The starting design was a 125-residue nanobody, modelled with its three CDR loops against a DUF2188 domain-containing protein from Sebaldella (possibly a single domain of it).

Target: MGINQHVILEDEEWQVKGDGNMQATKVFDSQEEAVSYAKEISTYEKSKLIIHDEDGEICKKYDYMKEPQ

Starting nanobody: QVQLVESGGGSVQAGGSLRLSCAASGRTDITVIMAWFRQAPGKERENVAVILVRAGITYYAESVKGRFTISRDNAKNTVYLQMNSLKPEDTAVYYCAAYAVDDSPDSPGKVPLYWGQGTQVTVSS

Predicted starting complex, target first:
């Protein structure tokens, strides 16, 4: 079971961060690029992906922790 | 639809090397997560190596760490498994596999959705 991933806008960069990490794993110019990167991680590691909007509010969640059908 | 075709299998003496290739064709979404699995007769299929194509992250089964390397070349639709220091226990049918990334917010965790036909690797003493 992997660490949940966040896509969040901080310091004018779209950042991918694992839960509890202060430092971004990687930064991007757009939310779309960051989400694409983070989806691969959460899909394989079977974790949640939490996406934040420009205001920092959670706008979308992907839950890859559940068993596949 | 995605088709995966493995090649490069064969027979080799223990300590030798082989390089497997997996060519993908069809939808572009296949290029996101690629993996190698293997299955010896009478045993369960096991994951050997994974590459997250966009993230560049790789994962390996403990039994192959330091000996096997998964990679993807400039063609982007082909992944490789470089197998060094082969042992008889590596004898198996090796399968290329691909995961589908689900766009549904409450999607279940994923297993590989697409599989190749397999290529035989035989390592003799």
């Amino acid at each position: 079971m992997g660490i949940n991933q966040h896509v969040i806008l901080e310091d004018e960069e779209w950042q991918v961060k694992g839960d509890g990490n202060m430092q971004a794993t990687k930064v991007f110019d757009s939310q779309e690029e960051a989400v694409s990167y983070a989806k691969e991680i959460s899909t394989y590691e079977k974790s949640k992906l939490i996406i934040h909007d420009e205001d920092g509010e959670i706008c979308k969640k992907y839950d890859y922790m559940k068993e596949p059908q | 639809q995605v088709q995966l075709v493995e090649s490069g299998g064969g027979s080799v003496q223990a300590g030798g090397s082989l390089r497997l290739s997996c060519a993908a064709s069809g939808r572009t979404d296949i290029t996101v997560i690629m993996a190698w699995f293997r299955q010896a007769p009478g045993k369960e299929r096991e994951n050997v190596a994974v590459i997250l194509v966009r993230a560049g992250i790789t994962y390996y089964a403990e039994s192959v760490k330091g000996r096997f390397t998964i990679s993807r070349d400039n063609a982007k639709n082909t992944v490789y498994l470089q197998m060094n220091s082969l042992k008889p226990e590596d004898t198996a049918v090796y399968y290329c596999a691909a995961y589908a990334v689900d766009d549904s917010p409450d999607s279940p965790g994923k297993v590989p959705l697409y599989w190749g036909q397999g290529t035989q690797v035989t390592v003799s003493s």

Numbering is sequential along each chain, and mutations always refer to the nanobody. CDR1 and CDR2 lay along the target helix that includes S36 through Y44, while CDR3 reached the target's K39 and residues near its C-terminus. Every structure and effect described here came from comparing computed models, with nothing measured.

Step 1 was V101P/D106G/P108M in CDR3, where V101 had rested on target K39, P108 on target K66, and D106 had no regular partner. Predicted binding got worse. The model could not place the variant reliably. Moving a proline and adding a glycine may have reshaped the loop.

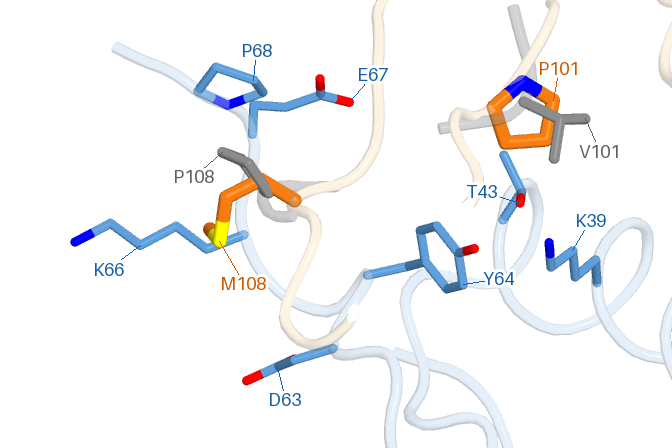
P108M and V101P with target K39, Y64, K66 and neighbours, showing old side chains in gray, new ones in orange and target residues in blue. Throughout, dashed lines are the polar contacts of just the one model drawn; the discussion ignores those that don't recur across predictions.

Step 2 was I33L/V50H/S107N. I33 had lain against target E40, T43 and Y44, V50 against Y44, and S107 had grazed D63 and Y64. The variant was expected to fall short of the parent sequence in binding. Its position was uncertain, but two hydrophobic partners of target Y44 had changed together, a plausible cost.

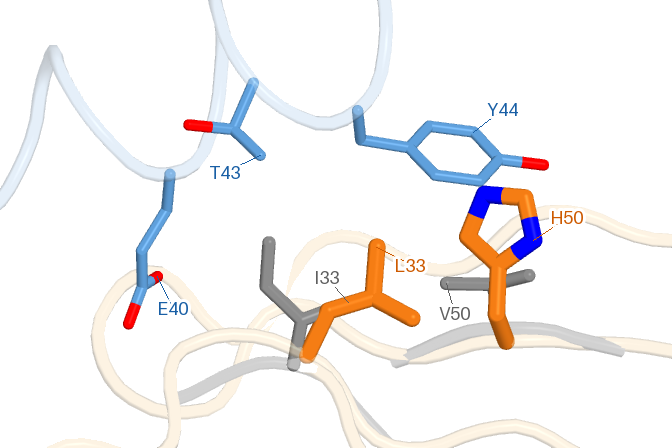
I33L and V50H, laid onto the earlier pose, with target E40, T43 and Y44.

Step 3, I33L/A55I/K110P, changed I33 again, along with the unpaired K110 and A55, which touched target Y37 and hydrogen-bonded to E40 through its backbone. Computed binding came out weaker than for the parent sequence. No dependable pose emerged. I33L, shared with step 2, was a suspect but was never tested alone.

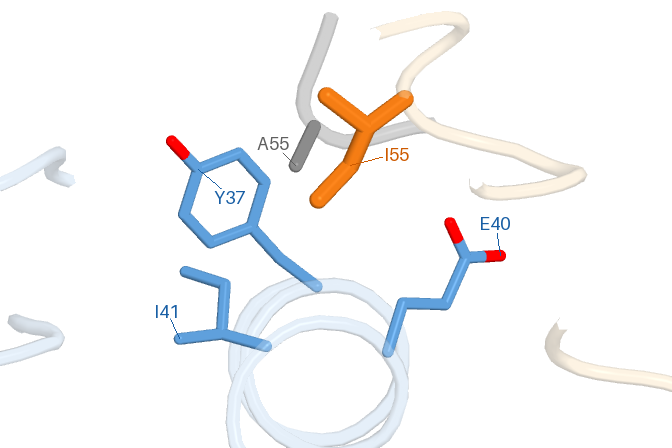
A55I with target Y37, E40 and I41.

Step 4 was V53G/S104D/D106L. V53 had only brushed target E40, S104 had brushed Y62, and D106 had no lasting contact. Predicted binding declined. The complex was poorly defined, and such faint original contacts did not explain the loss.

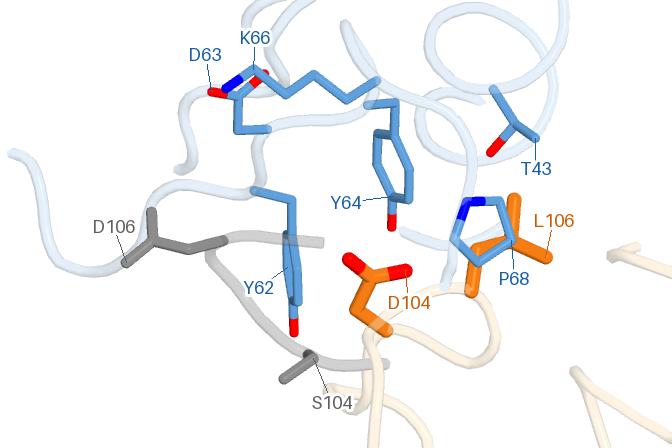
S104D and D106L with target Y62, D63, Y64 and neighbours.

Step 5, V32I, enlarged a CDR1 side chain resting on target E40. The variant was expected to bind about as well as the parent sequence. I32 also reached target T43, and the V53 backbone bonded to E40, but V101 left target K39, perhaps cancelling the gains.

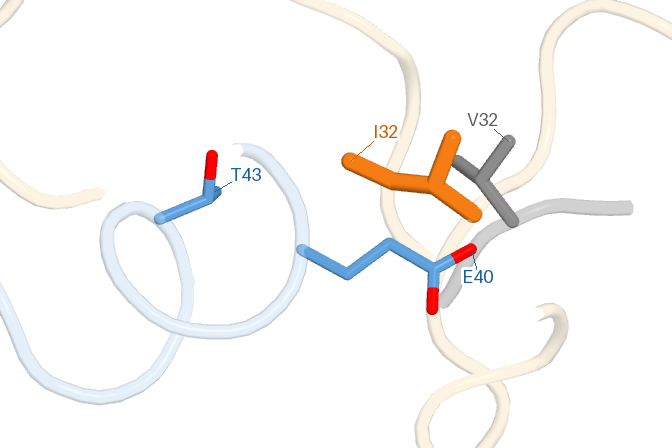
V32I with target E40 and T43.

Step 6, P108D, replaced the proline against target K66. Modelled binding came out about equal to that of the parent sequence. D108 only skimmed the lysine and formed no salt bridge. Nanobody V32 and V53 gained contacts with the target helix, while Y59 lost its hydrogen bond to target E45, apparently an even trade.

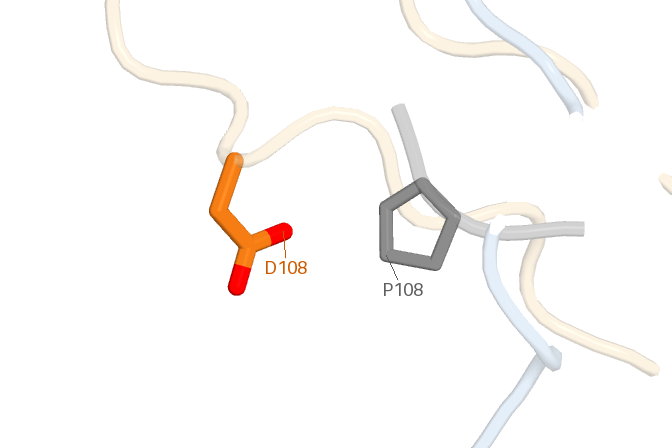
P108D, with the old binder laid onto the new pose and no target residue close enough to draw.

Step 7 was R54F in CDR2. The arginine had hydrogen-bonded to target S36 and met E40 through packing, a salt bridge and a backbone hydrogen bond. Predicted binding got far better, and this variant became the parent sequence. The pose shifted, with F54 nestling against target F28, E33, S36 and Y37 while keeping the backbone bond. Nanobody V32, V53 and D103 gained contacts with target T43, E40 and Y62, respectively, and the Y59 bond to E45 and P108 contact with K66 were lost. Covering a partly aromatic patch with a nonpolar ring seemed worth more than the salt bridge, as such bridges often contribute little when exposed to water.

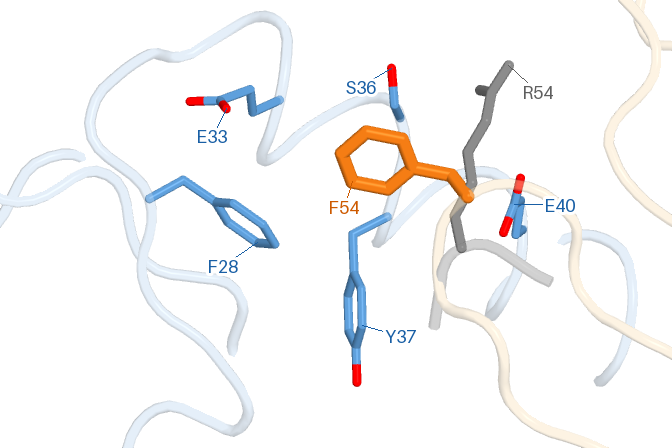
R54F with target F28, E33, S36, Y37 and E40.

Step 8 was F54I/Y59R/D103G. F54 had occupied that patch, Y59 had leaned on target Y44, and D103 had paired with target K39, touched Y62 and hydrogen-bonded to Y64. The variant was expected to bind far less well than the parent sequence. It had no convincing placement, probably because contacts in three separate areas were disturbed at once.

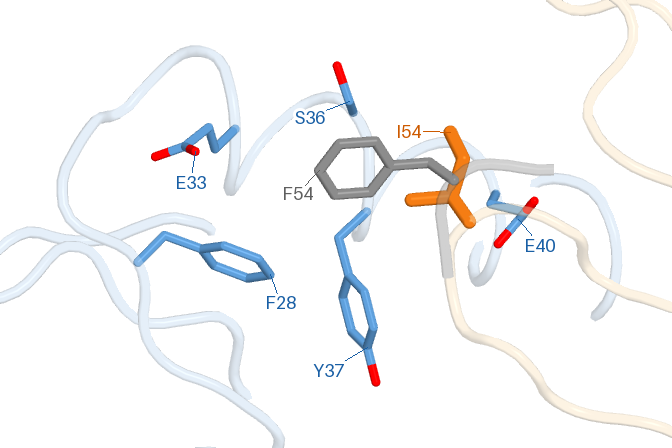
F54I with target F28, E33, S36, Y37 and E40.

Step 9, I33R/F54R/V111F, changed I33 on target T43 and Y44, F54 on the aromatic patch, and V111, which grazed target T43, Y64, P68 and Q69. Computed binding came out far weaker than for the parent sequence. The pose was unresolved. Reversing step 7 probably contributed, and a charge at position 33 may have added to the cost.

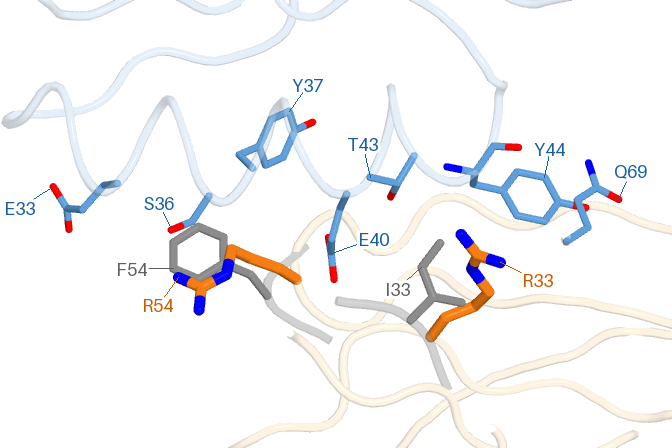
F54R and I33R with target Y37, E40, T43, Y44 and neighbours.

Step 10, K110L, replaced a CDR3 lysine with no consistent target contact. Predicted binding stayed about where it was. L110 reached target T43, but V32 and I33 lost it, suggesting that one contact displaced others. Nanobody L52 and I57 met target I41, and Y59 regained its bond to E45, with no net benefit.

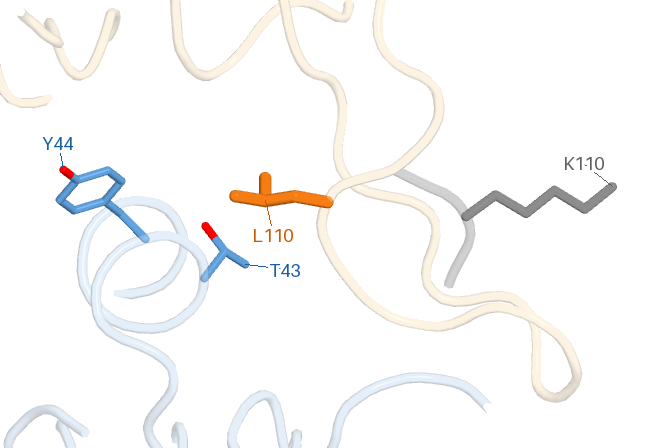
K110L with target T43 and Y44, the old binder laid onto the new pose.

Step 11, L52N, changed the CDR2 leucine lying against target E40 and Y44. The variant was expected to fall far short of the parent sequence in binding. The model found no trustworthy pose. Asparagine is similar in size but polar, so this single mutation suggested that the site needed hydrophobic cover for the tyrosine ring and the glutamate's carbon chain.

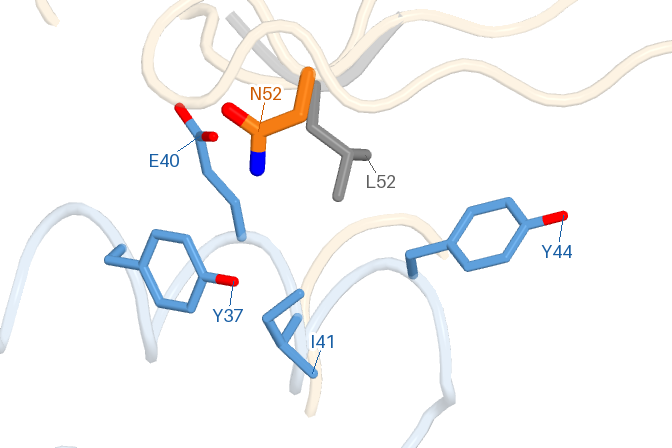
L52N, laid onto the earlier pose, with target Y37, E40, I41 and Y44.

Step 12, T31I, altered a CDR1 residue outside the regular interface. Modelled binding came out level with the parent sequence. Although L52 picked up target I41, I31 found no partner, so its added hydrophobic surface probably went unused.

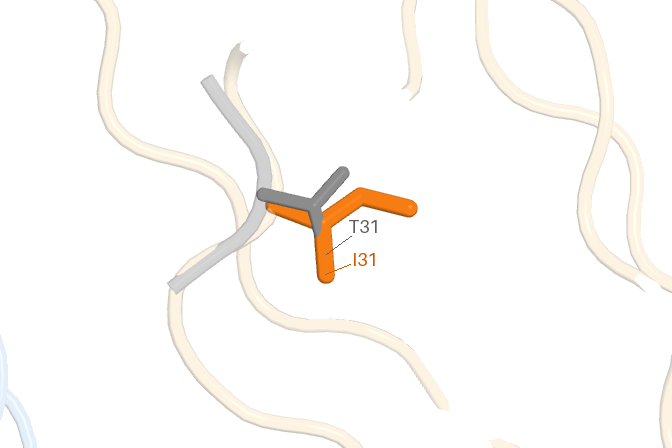
T31I, with no target residue close enough to draw.

Step 13 was L52F/F54R/I57A, all in CDR2. L52 had covered target E40 and Y44, F54 the aromatic patch, and I57 target Y37. Predicted binding got far worse. No reliable complex was obtained. With the ring at position 54 gone too, the result could not show whether phenylalanine was tolerated at 52.

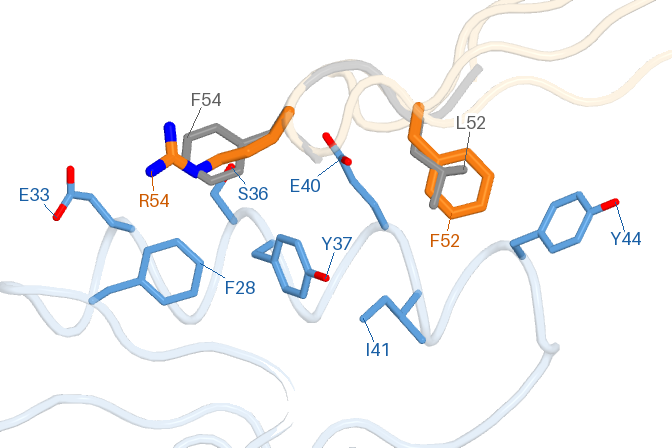
F54R and L52F with target F28, Y37, E40, Y44 and neighbours.

Step 14, G109N, replaced a glycine that skimmed target D63 and Y64. The variant was expected to match the parent sequence in binding. N109 merely brushed D63, consistent with a peripheral position that had room for a side chain.

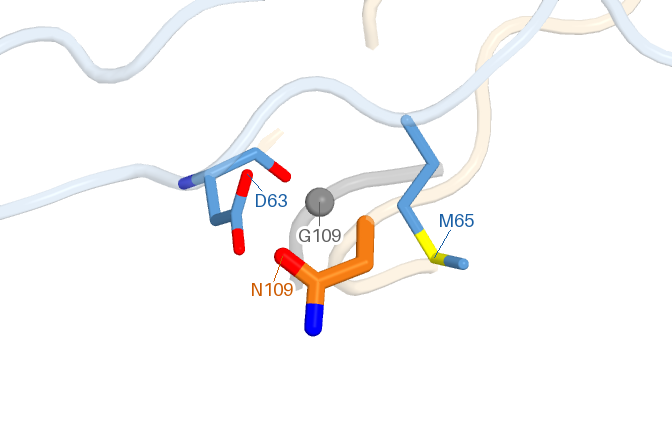
G109N with target D63 and M65.

Step 15, P108S/K110L/P112T, changed three CDR3 residues, none of which held a persistent target contact. Computed binding came out stronger, and the variant was carried forward as the parent sequence. S108 settled against target Y62, L110 against Q69, and T112 just reached Q69. V111 gained a hydrogen bond with Q69, backbone to backbone. Removing two prolines may have freed the loop to follow the target's tail. K110L alone had been neutral, so the gain could be credited only to the set.

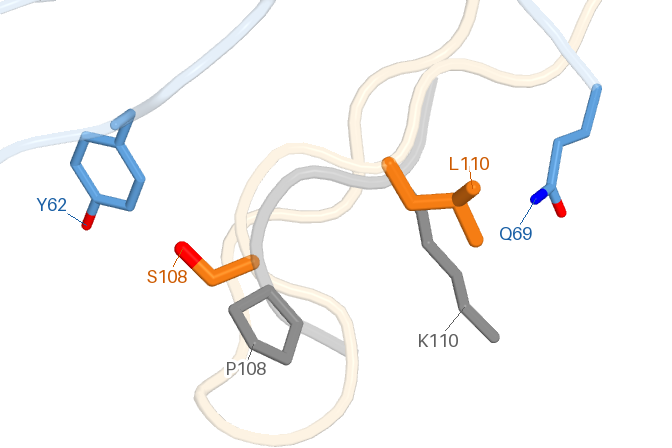
P108S and K110L with target Y62 and Q69.

Step 16 was F54L/D103H/S108T. F54 had sat on the aromatic patch, D103 had engaged target K39, Y62 and Y64, and S108 had touched Y62. Predicted binding dropped sharply. L54 contacted target S36 and E40 but missed F28, E33 and Y37. H103 met target K39 through a hydrogen bond and packing, without the salt bridge or either tyrosine, and T108 only grazed D63. I57 and V101 also lost contacts. Reduced contact with the target's aromatic residues was a likely cause, though no single mutation could be blamed.

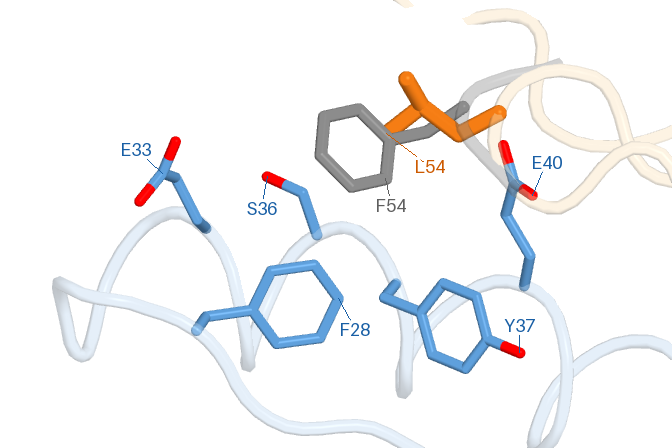
F54L with target F28, E33, S36, Y37 and E40.

Step 17 was A55I/L110T/L113A. A55 had touched target Y37 and bonded to E40, L110 had rested on Q69, and L113 had lain on P68 with a backbone bond to Q69. The variant was expected to bind far more weakly than the parent sequence. I55 added packing with target E40 and I41, but I57 lost Y37, and both T110 and A113 lost contact with the target. A looser hold on the tail, or crowding in CDR2, may have outweighed the added packing.

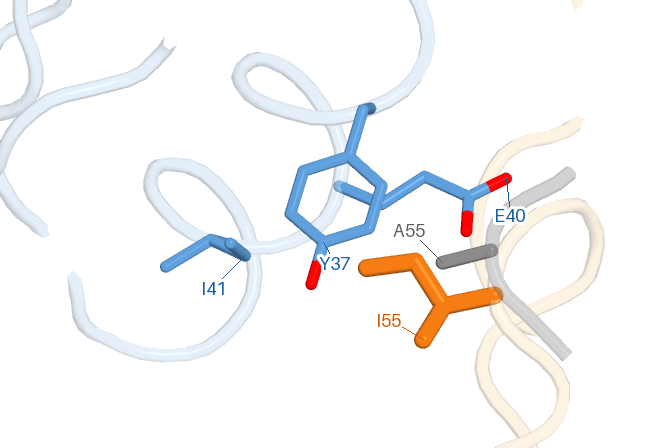
A55I with target Y37, E40 and I41.

Step 18, F54H, exchanged the ring lying on target F28, E33, S36 and Y37 for a smaller, polar one. Modelled binding came out far weaker than for the parent sequence. H54 kept the backbone bond, but its side chain packed against and hydrogen-bonded to target E40, abandoning the patch. Like arginine, it apparently favored the acid, suggesting that the patch needed a nonpolar ring.

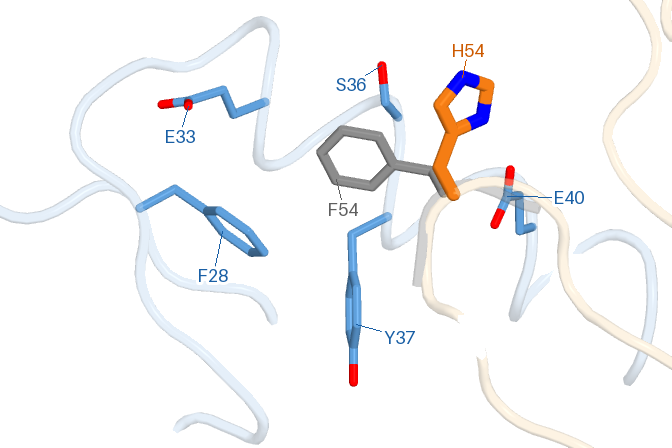
F54H with target F28, E33, S36, Y37 and E40.

Step 19 was Y59W/V101D/T112V. Y59 had rested on target Y44, V101 on T43 and Y64, and T112 had brushed Q69. Predicted binding got far worse. W59 and V112 kept similar contacts. D101 lost target T43 and hydrogen-bonded to Y64, while D103 switched its hydrogen bond from Y64 to Y62. Placing a charge at a hydrophobic contact close to D103 was a plausible cause, though it was not isolated.

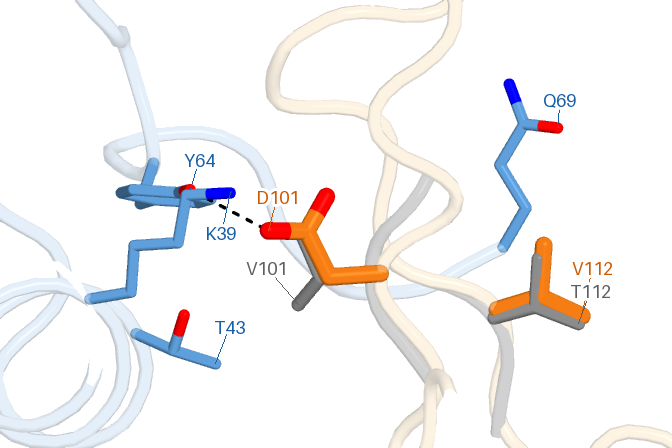
V101D and T112V with target K39, T43, Y64 and Q69.

The best design came from step 15 and carried R54F/P108S/K110L/P112T. It was predicted to bind far better than the starting design, with a confidently modelled interface.

Final nanobody: QVQLVESGGGSVQAGGSLRLSCAASGRTDITVIMAWFRQAPGKERENVAVILVFAGITYYAESVKGRFTISRDNAKNTVYLQMNSLKPEDTAVYYCAAYAVDDSPDSSGLVTLYWGQGTQVTVSS

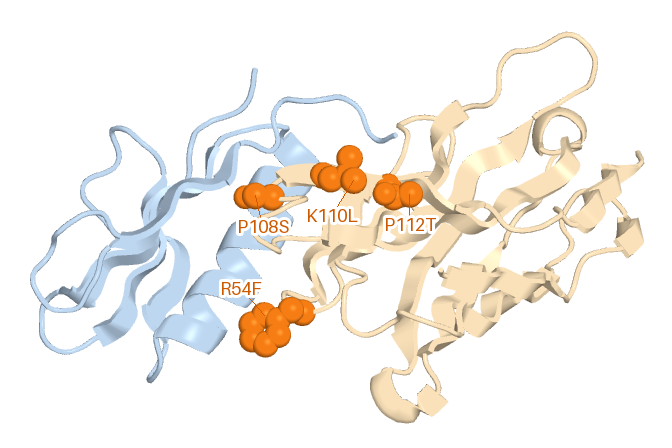
The final complex, with the target pale blue, the binder pale orange and side chains that differ from the start as orange spheres.

Overall, the predictions favored hydrophobic cover along the target helix. The clearest preferences were phenylalanine at nanobody position 54, against target F28 and Y37, and leucine over a polar residue at 52, against target E40 and Y44. Nonpolar V32, I33, V50, A55 and I57, together with Y59, completed that face, and the backbone of nanobody residues 53 to 55 supplied hydrogen bonds to target E40.

In CDR3, the favored arrangement had valine at 101 on target T43 and Y64, aspartate at 103 paired with K39, serine at 108 on Y62, and hydrophobic L110, V111 and L113 along the target's P68 and Q69, with no proline at 108 or 112. These preferences rested on combined mutations and were less certain. The predictions argued against polar replacements at 52 or 54, even ones that bonded to target E40, and more tentatively against charges at 33 or 101 and shorter side chains at 110 and 113. Simply adding bulk at 31, 32 or 109 brought no predicted gain.